Antibody Fv variants against HsxD

The starting design is an antibody Fv modelled against the strands, a loop and a helix of the His-Xaa-Ser system protein HsxD from Bacteroidales. All structures and binding effects described here are computed, not measured.

Target: MEIKIDRNIYSDSCISKVVYLLSDKCSIERTIESGFDILTIIQKTDDEFDIKGFWDKMNDFKLREIINSETKDIKTILYAKAFGDFDNLDENDFD

Starting design: VH: QVQLVQSGAEVKKPGASVKVSCKAFGYDFDNYVMHWVRQAPGQGLEWVGWIVPYIGQTYYAQKFQGRVTMTRDTSISTAYMELSRLRSDDTAVYYCARMRPNKNALDIWGQGTMVTVSS VL: DIQMTQSPSSVSASVGDRVTIACRASESIRSFFNWYQQRPGKAPQLLIYAASNLQSGVPSRFSGSGSGTDFTLTINSLQPEDFATYYCQQARISPFTFGGGTKLEIK

Backbone model:
């Protein structure tokens, strides 16, 4: 089976995590072409490939990346405060 | 029983469009890939493209890029192929066929839809 | 695109004969390879998948072999109902191209 994944929508990390989750049931080759990953999937059993489950996992990991990215900026501000960057900041600016 | 049932024969004039339907029975429509294959009278099989019903992703043979559109309605387990700007060499029987994801094989075929393009 | 060259384009044989049909891919497709049978006036039917596996309901007189670029379909003890056209197909990467077909005529 061939699956085409748009790398503008799904990160390499997202794709790699889903590929890893499938590795016990599938042999998967990845080819990168012009902003897409092409996955060639060979199942190790006669069971049908779960297309819906694959895309649900892809979208779940994509959502997790969005959530993780949104918490990153909070960590950066906390590190700036911890390292004493207050000379250029007014505490009232954080209201 | 697993089967694919296609819409009836169509007669079209050059420059028109045709939309062929393919209704799936007896299996989980969203968990298989649907292919379209055509056969001109007395000729071999020509691959047109596929659609993944669950997400609507398509792939078209380069010959049909810009003229073919494949869609589906998952609520009625039906796939569609529309071919625009018809010309006489589009006269063919159009088949839908289910691909098993594990085996990459077209294991269930529709009965075919004859599309005749004549002036 | 991967081109599939099928030979012969037609063959005549008698009931009981052994017939071999060949198909060659323009590049390696490993075992992502299928055979289809199309009887006159009918839709194609899957005969062999993954180069050598018989589809359910296909008689054991049919067999497939090969991997990489060279593939064969063999029909042992040809029967009258085997009068059909046979198509090979690569299924490794889109577009999933077909061979030109082999018309089997029974003498």
């Amino acid at each position: 089976m061939e699956i085409k994944i748009d790398r503008n929508i799904y990160s390499d990390s997202c794709i790699s995590k889903v590929v890893y989750l499938l590795s016990d049931k599938c042999s998967i080759e990845r080819t990168i072409e012009s902003g897409f990953d092409i996955l060639t999937i060979i199942q190790k059993t006669d069971d049908e490939f779960d297309i819906k489950g694959f895309w649900d996992k892809m979208n779940d990991f994509k959502l997790r990346e969005i959530i993780n990215s949104e918490t990153k900026d909070i960590k950066t501000i906390l590190y700036a405060k911890a390292f004493g960057d207050f000379d250029n900041l007014d505490e009232n600016d954080f209201d | 029983q697993v089967q694919l049932v296609q819409s009836g024969a169509e007669v079209k004039k050059p420059g028109a469009s045709v939309k062929v339907s393919c209704k799936a029975f007896g299996y989980d429509f969203d968990n298989y890939v649907m292919h379209w294959v055509r056969q001109a009278p007395g000729q071999g099989l020509e691959w047109v493209g596929w659609i993944v019903p669950y997400i609507g992703q398509t792939y078209y043979a380069q010959k049909f890029q810009g003229r073919v559109t494949m869609t589906r309605d998952t609520s009625i387990s039906t796939a569609y192929m529309e071919l625009s700007r018809l010309r006489s060499d589009d006269t063919a029987v159009y088949y839908c066929a289910r691909m098993r994801p594990n085996k990459n094989a077209l294991d269930i075929w529709g009965q075919g839809t004859m599309v005749t393009v004549s002036s | 695109d991967i081109q599939m060259t099928q030979s012969p384009s037609s063959v005549s044989a008698s009931v009981g004969d052994r017939v071999t049909i060949a198909c060659r891919a323009s590049e390696s497709i490993r075992s992502f390879f299928n055979w289809y049978q199309q009887r006159p006036g009918k839709a194609p039917q899957l005969l062999i998948y993954a180069a050598s596996n018989l589809q359910s309901g296909v008689p054991s007189r049919f067999s497939g072999s090969g991997s990489g670029t060279d593939f064969t379909l063999t029909i042992n003890s040809l029967q009258p109902e085997d009068f059909a056209t046979y198509y090979c197909q690569q299924a490794r990467i889109s577009p999933f191209t077909f061979g030109g077909g082999t018309k089997l005529e029974i003498k």

Numbering runs sequentially along each chain. Heavy-chain CDR-H1 and CDR-H2 meet the target helix around K52, W55 and D56, while CDR-H3 lies against target M1 and loop residues E48 and F49. The light chain reaches target strand residues E2, E29, T40 and I42. Each candidate is compared with its parent sequence, the best design so far.

1. Light-chain F96Y changes a CDR-L3 phenylalanine that only grazes target E2. The predicted interaction benefits greatly, and the mutation is kept. The added hydroxyl hydrogen-bonds to E2, probably giving the carboxylate a partner that the bare ring cannot supply.

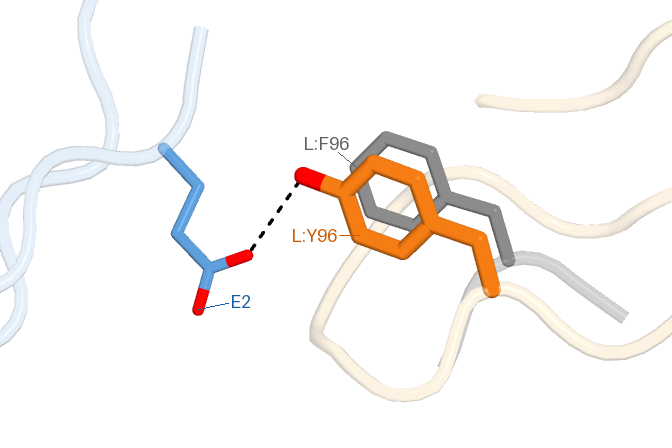
Light-chain F96Y beside target E2, with the old side chain gray, the new one orange and the target residue blue. Here and below, any dashes link polar atoms that lie close in one sampled model; the text goes by what most predictions agree on, which may be fewer bonds.

2. Heavy-chain Y54K replaces a CDR-H2 tyrosine that rests against target K52, W55 and D56 and hydrogen-bonds to D56. Swapping in lysine is expected to leave a far weaker binder, so the parent sequence stands. No reliable pose emerges, but a flexible cation plausibly fits poorly where a ring lay beside K52.

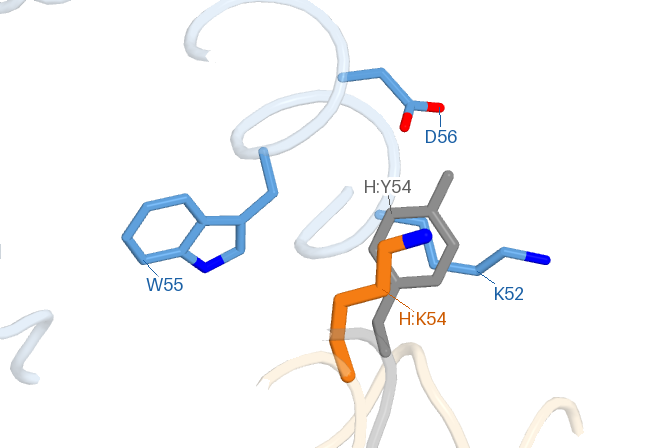
Heavy-chain Y54K with target K52, W55 and D56.

3. Heavy-chain N31K alters a CDR-H1 asparagine that hydrogen-bonds to the backbone of target I51 and K52 and leans on K52. Against the parent sequence, predicted binding is weaker, and asparagine stays. Lysine hardly reaches either residue, and its length and positive charge may be unwelcome near K52.

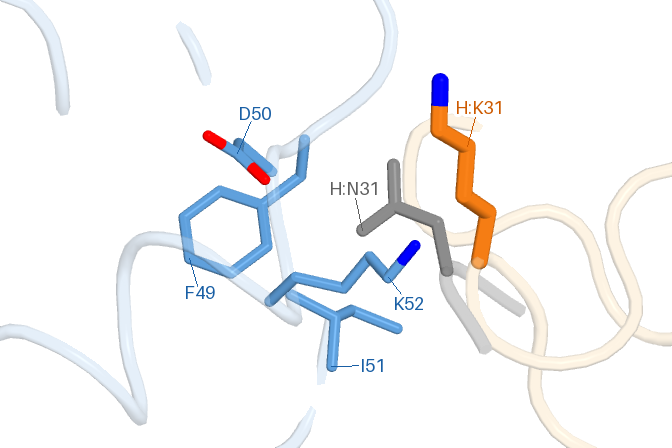
Heavy-chain N31K with target F49, D50, I51 and K52.

4. Light-chain S94W replaces a CDR-L3 serine that hydrogen-bonds to target E2 through backbone and side chain. On this prediction, the mutation would weaken binding, and it is dropped. Tryptophan spreads over target E2, I3, K4 and I38 without the serine's bonds. Despite contacts gained by CDR-H3, the bulk seems to suit this spot poorly.

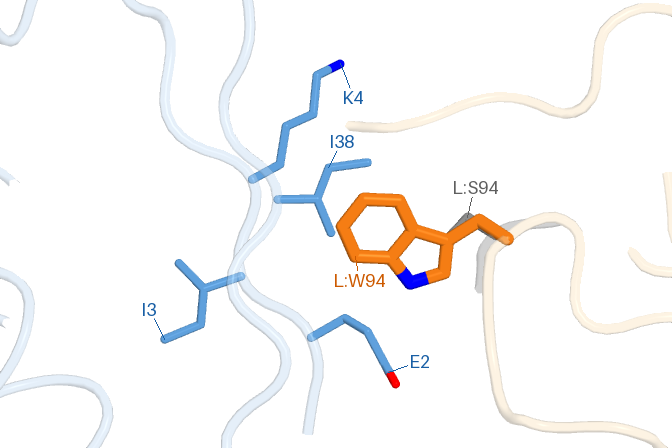
Light-chain S94W with target E2, I3, K4 and I38.

5. Heavy-chain Y54F removes the hydroxyl from the tyrosine bonded to target D56. The modelled interaction suffers greatly, so tyrosine stays. The ring still lies against target K52 and W55 but loses D56, suggesting that aromatic packing is not enough without the polar link.

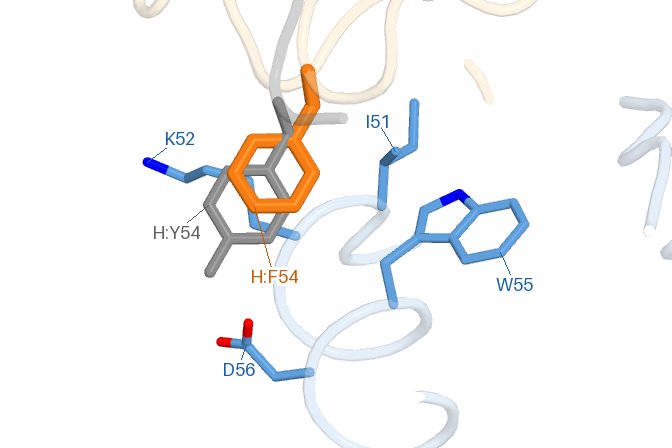
Heavy-chain Y54F with target I51, K52, W55 and D56.

6. Heavy-chain V52F/light-chain Y96K changes a CDR-H2 valine that skims target I51 and W55, along with the tyrosine bonded to target E2. The pair is predicted to leave a far weaker binder, and neither is kept. The complex cannot be placed with confidence. Crowding at the helix or loss of the tyrosine could be responsible.

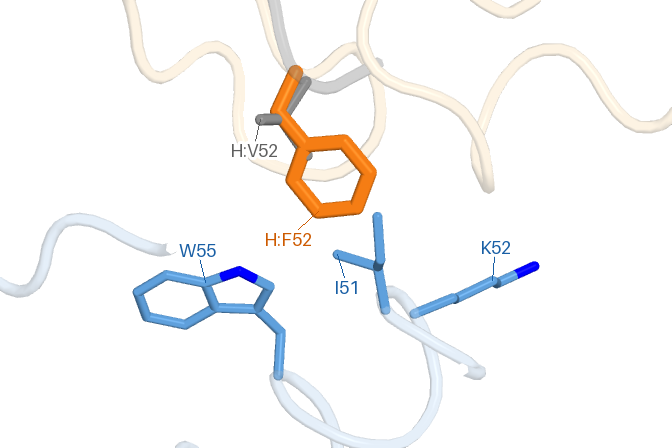
Heavy-chain V52F with target I51, K52 and W55.

7. Heavy-chain N31G removes the side chain that bonds to the backbone of target I51 and K52. Compared with the parent sequence, computed binding is about equivalent, and the mutation is not adopted. Glycine makes only glancing contact, so those bonds appear dispensable. Lysine's penalty here probably comes from what it adds.

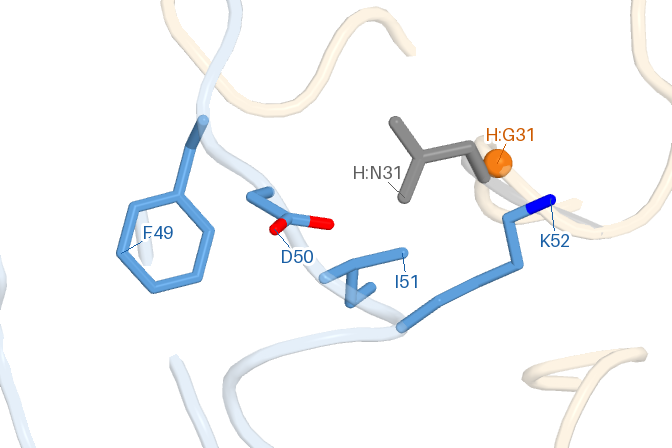
Heavy-chain N31G with target F49, D50, I51 and K52.

8. Heavy-chain P101T replaces a CDR-H3 proline that sits against target M1 and I51. On this prediction, binding would be stronger, and threonine is carried forward. It keeps those contacts, adds packing with target F49, and hydrogen-bonds to E48 and the F49 backbone. Neighbouring heavy-chain N102 also gains target Q43 and T45. Threonine's hydroxyl and backbone NH, which proline lacks, likely suit this polar loop.

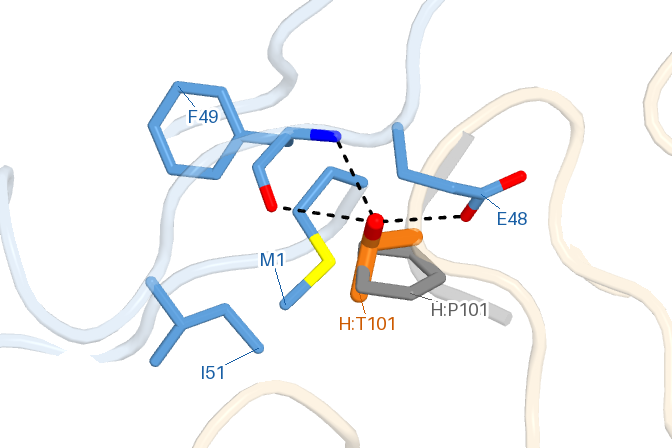
Heavy-chain P101T with target M1, E48, F49 and I51.

9. Light-chain R30I replaces a CDR-L1 arginine that forms a salt bridge with target E29. The predicted interaction suffers, and arginine stays. Isoleucine finds no lasting contact. The lost charge pair may contribute, but so may the fit of a beta-branched residue in this loop.

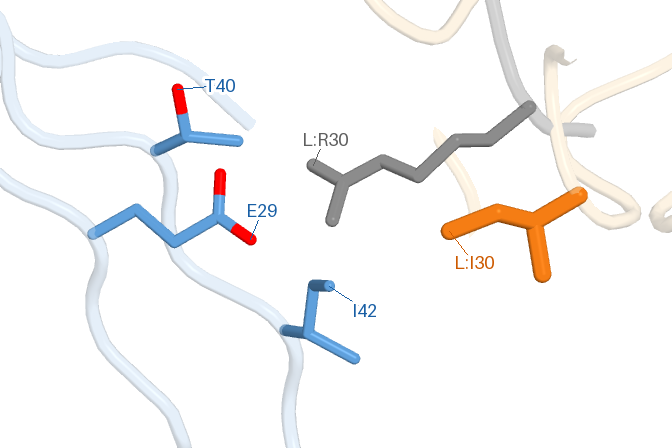
Light-chain R30I with target E29, T40 and I42.

10. Heavy-chain V33Y/R100H changes a CDR-H1 valine that brushes target M1 and I51 and a CDR-H3 arginine salt-bridged to target E48. Swapping in both is expected to give a stronger binder, and this becomes the parent sequence. Tyrosine hydrogen-bonds to the target E2 backbone and rests on I51, while histidine lies against E48 and hydrogen-bonds to it. Heavy-chain Y32 gains a bond to E48 as heavy-chain T101 loses its own. Better filling of the interface may explain the gain, but neither mutation can be credited alone.

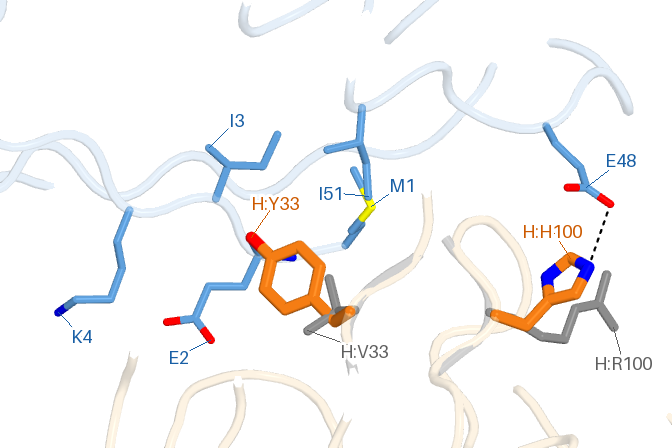
Heavy-chain V33Y/R100H with target M1, E2, I3, K4, E48 and I51.

11. Light-chain S94H replaces the serine hydrogen-bonded to target E2. Relative to the parent sequence, modelled binding is weaker, so serine stays. Histidine preserves the bonds and adds packing against E2, so the contacts do not explain the loss. Together with the tryptophan result, it suggests a preference for a small residue.

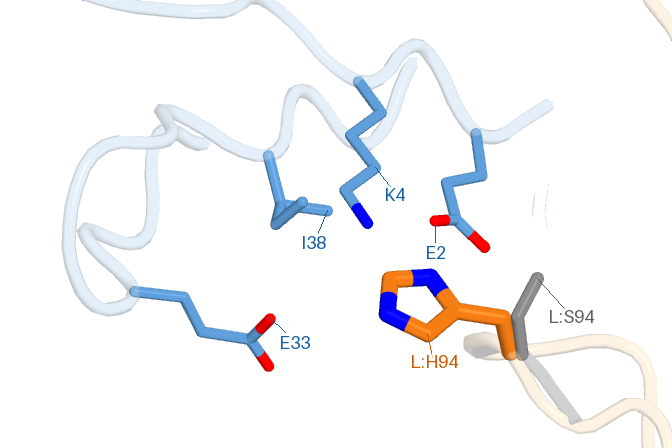
Light-chain S94H with target E2, K4, E33 and I38.

12. Heavy-chain Y54W/light-chain Y96K replaces the tyrosines bonded to target D56 and E2, respectively. On this prediction, the pair would make binding far weaker, and it is set aside. Tryptophan still bonds to D56 but loses target W55, while lysine forms a salt bridge with E2. Pairing with these acids is apparently insufficient without the tyrosines' shape, though each mutation's share is unknown.

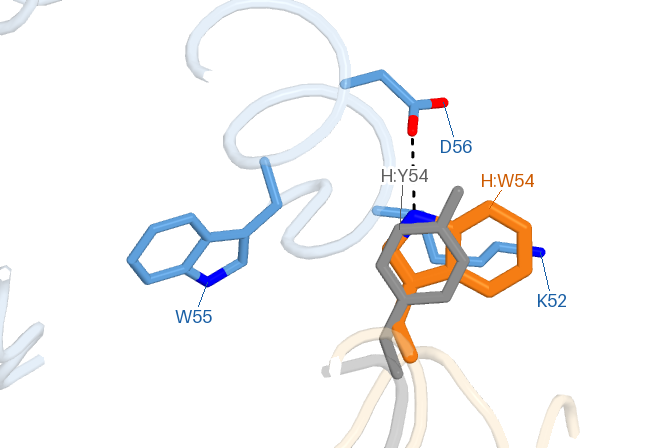
Heavy-chain Y54W with target K52, W55 and D56.

13. Heavy-chain Y59N changes a CDR-H2 tyrosine lying against target K4. The predicted interaction is essentially unaffected, and the parent sequence stands. Asparagine hydrogen-bonds to K4 while heavy-chain Q57 gains packing there, which looks like an even trade.

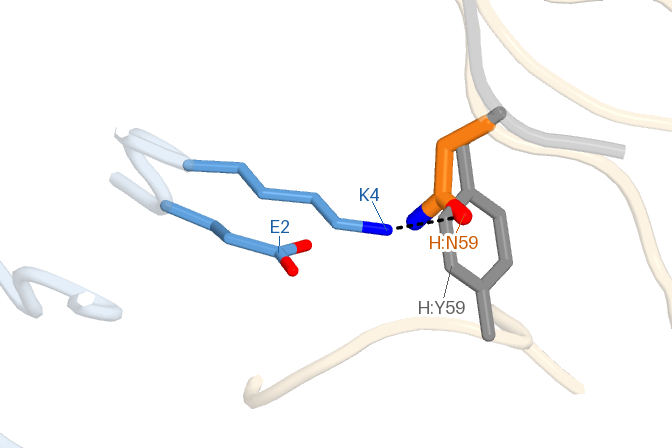
Heavy-chain Y59N with target E2 and K4.

14. Light-chain R30L replaces the arginine paired with target E29. Swapping in leucine is predicted to leave an about equally good binder, and arginine is retained. Leucine makes no persistent contact, so the salt bridge seems inessential. Isoleucine's penalty may reflect its shape, although the two candidates have different parent sequences.

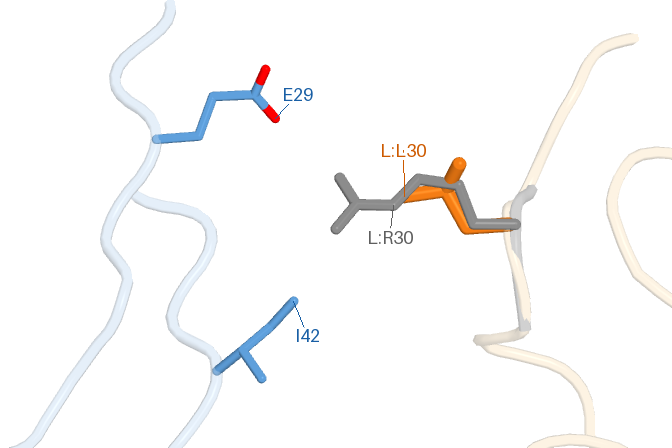
Light-chain R30L with target E29 and I42.

15. Heavy-chain N102Y replaces a CDR-H3 asparagine that touches target Q43 and E48 and hydrogen-bonds to the backbone of D46, D47 and F49. Against the parent sequence, predicted binding is about equivalent, and asparagine stays. The ring lies along target D46, D47 and E48, where packing may offset the lost bonds.

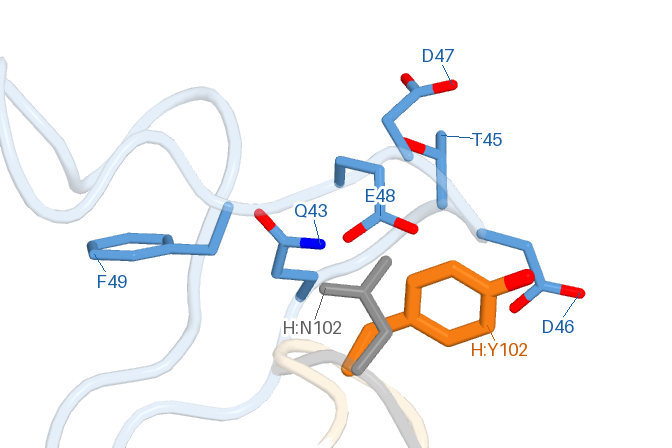
Heavy-chain N102Y with target Q43, T45, D46, D47, E48 and F49.

16. Heavy-chain W50D/Y54E changes a CDR-H2 tryptophan resting on target K4 and the tyrosine covering target K52, W55 and D56. On this prediction, binding would be far weaker, and neither mutation is kept. Aspartate has no stable contact, while glutamate touches K52 but brings negative charge close to D56. Repulsion and lost aromatic packing are likely causes that this candidate cannot separate.

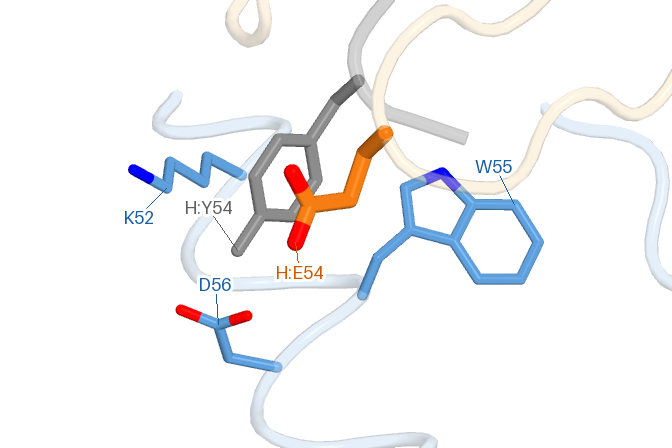
Heavy-chain Y54E with target K52, W55 and D56.

The best design of the series is candidate 10, carrying heavy-chain V33Y/R100H/P101T and light-chain F96Y. It is predicted to bind far better than the starting design, with a confidently modelled interface.

Final design: VH: QVQLVQSGAEVKKPGASVKVSCKAFGYDFDNYYMHWVRQAPGQGLEWVGWIVPYIGQTYYAQKFQGRVTMTRDTSISTAYMELSRLRSDDTAVYYCARMHTNKNALDIWGQGTMVTVSS VL: DIQMTQSPSSVSASVGDRVTIACRASESIRSFFNWYQQRPGKAPQLLIYAASNLQSGVPSRFSGSGSGTDFTLTINSLQPEDFATYYCQQARISPYTFGGGTKLEIK

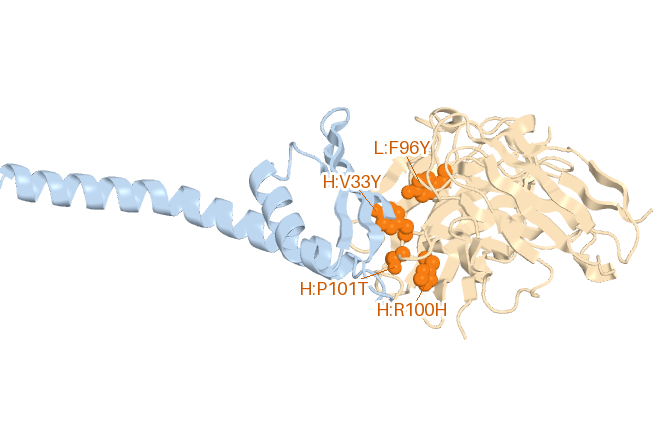
The whole final complex, with the target pale blue, the binder pale orange and side chains that differ from the start as orange spheres.

Against this target, the predictions favor tyrosines that meet its acidic side chains: light-chain Y96 at target E2, and heavy-chain Y54 at target D56, with its ring across K52 and W55. Beside target E48 and F49, they prefer hydrogen-bonding threonine to proline at heavy-chain 101. They also favor heavy-chain Y33 and H100 as a pair, both combining packing with hydrogen bonding, and a small serine at light-chain 94.

Heavy-chain 31, 59 and 102 and light-chain 30 each accept a quite different residue with little predicted change. The predictions argue against replacing heavy-chain Y54, even with phenylalanine, and against bulk at light-chain 94, lysine at heavy-chain 31 and isoleucine at light-chain 30. Light-chain Y96K and heavy-chain V52F and W50D also merit caution, though each appears only alongside another mutation.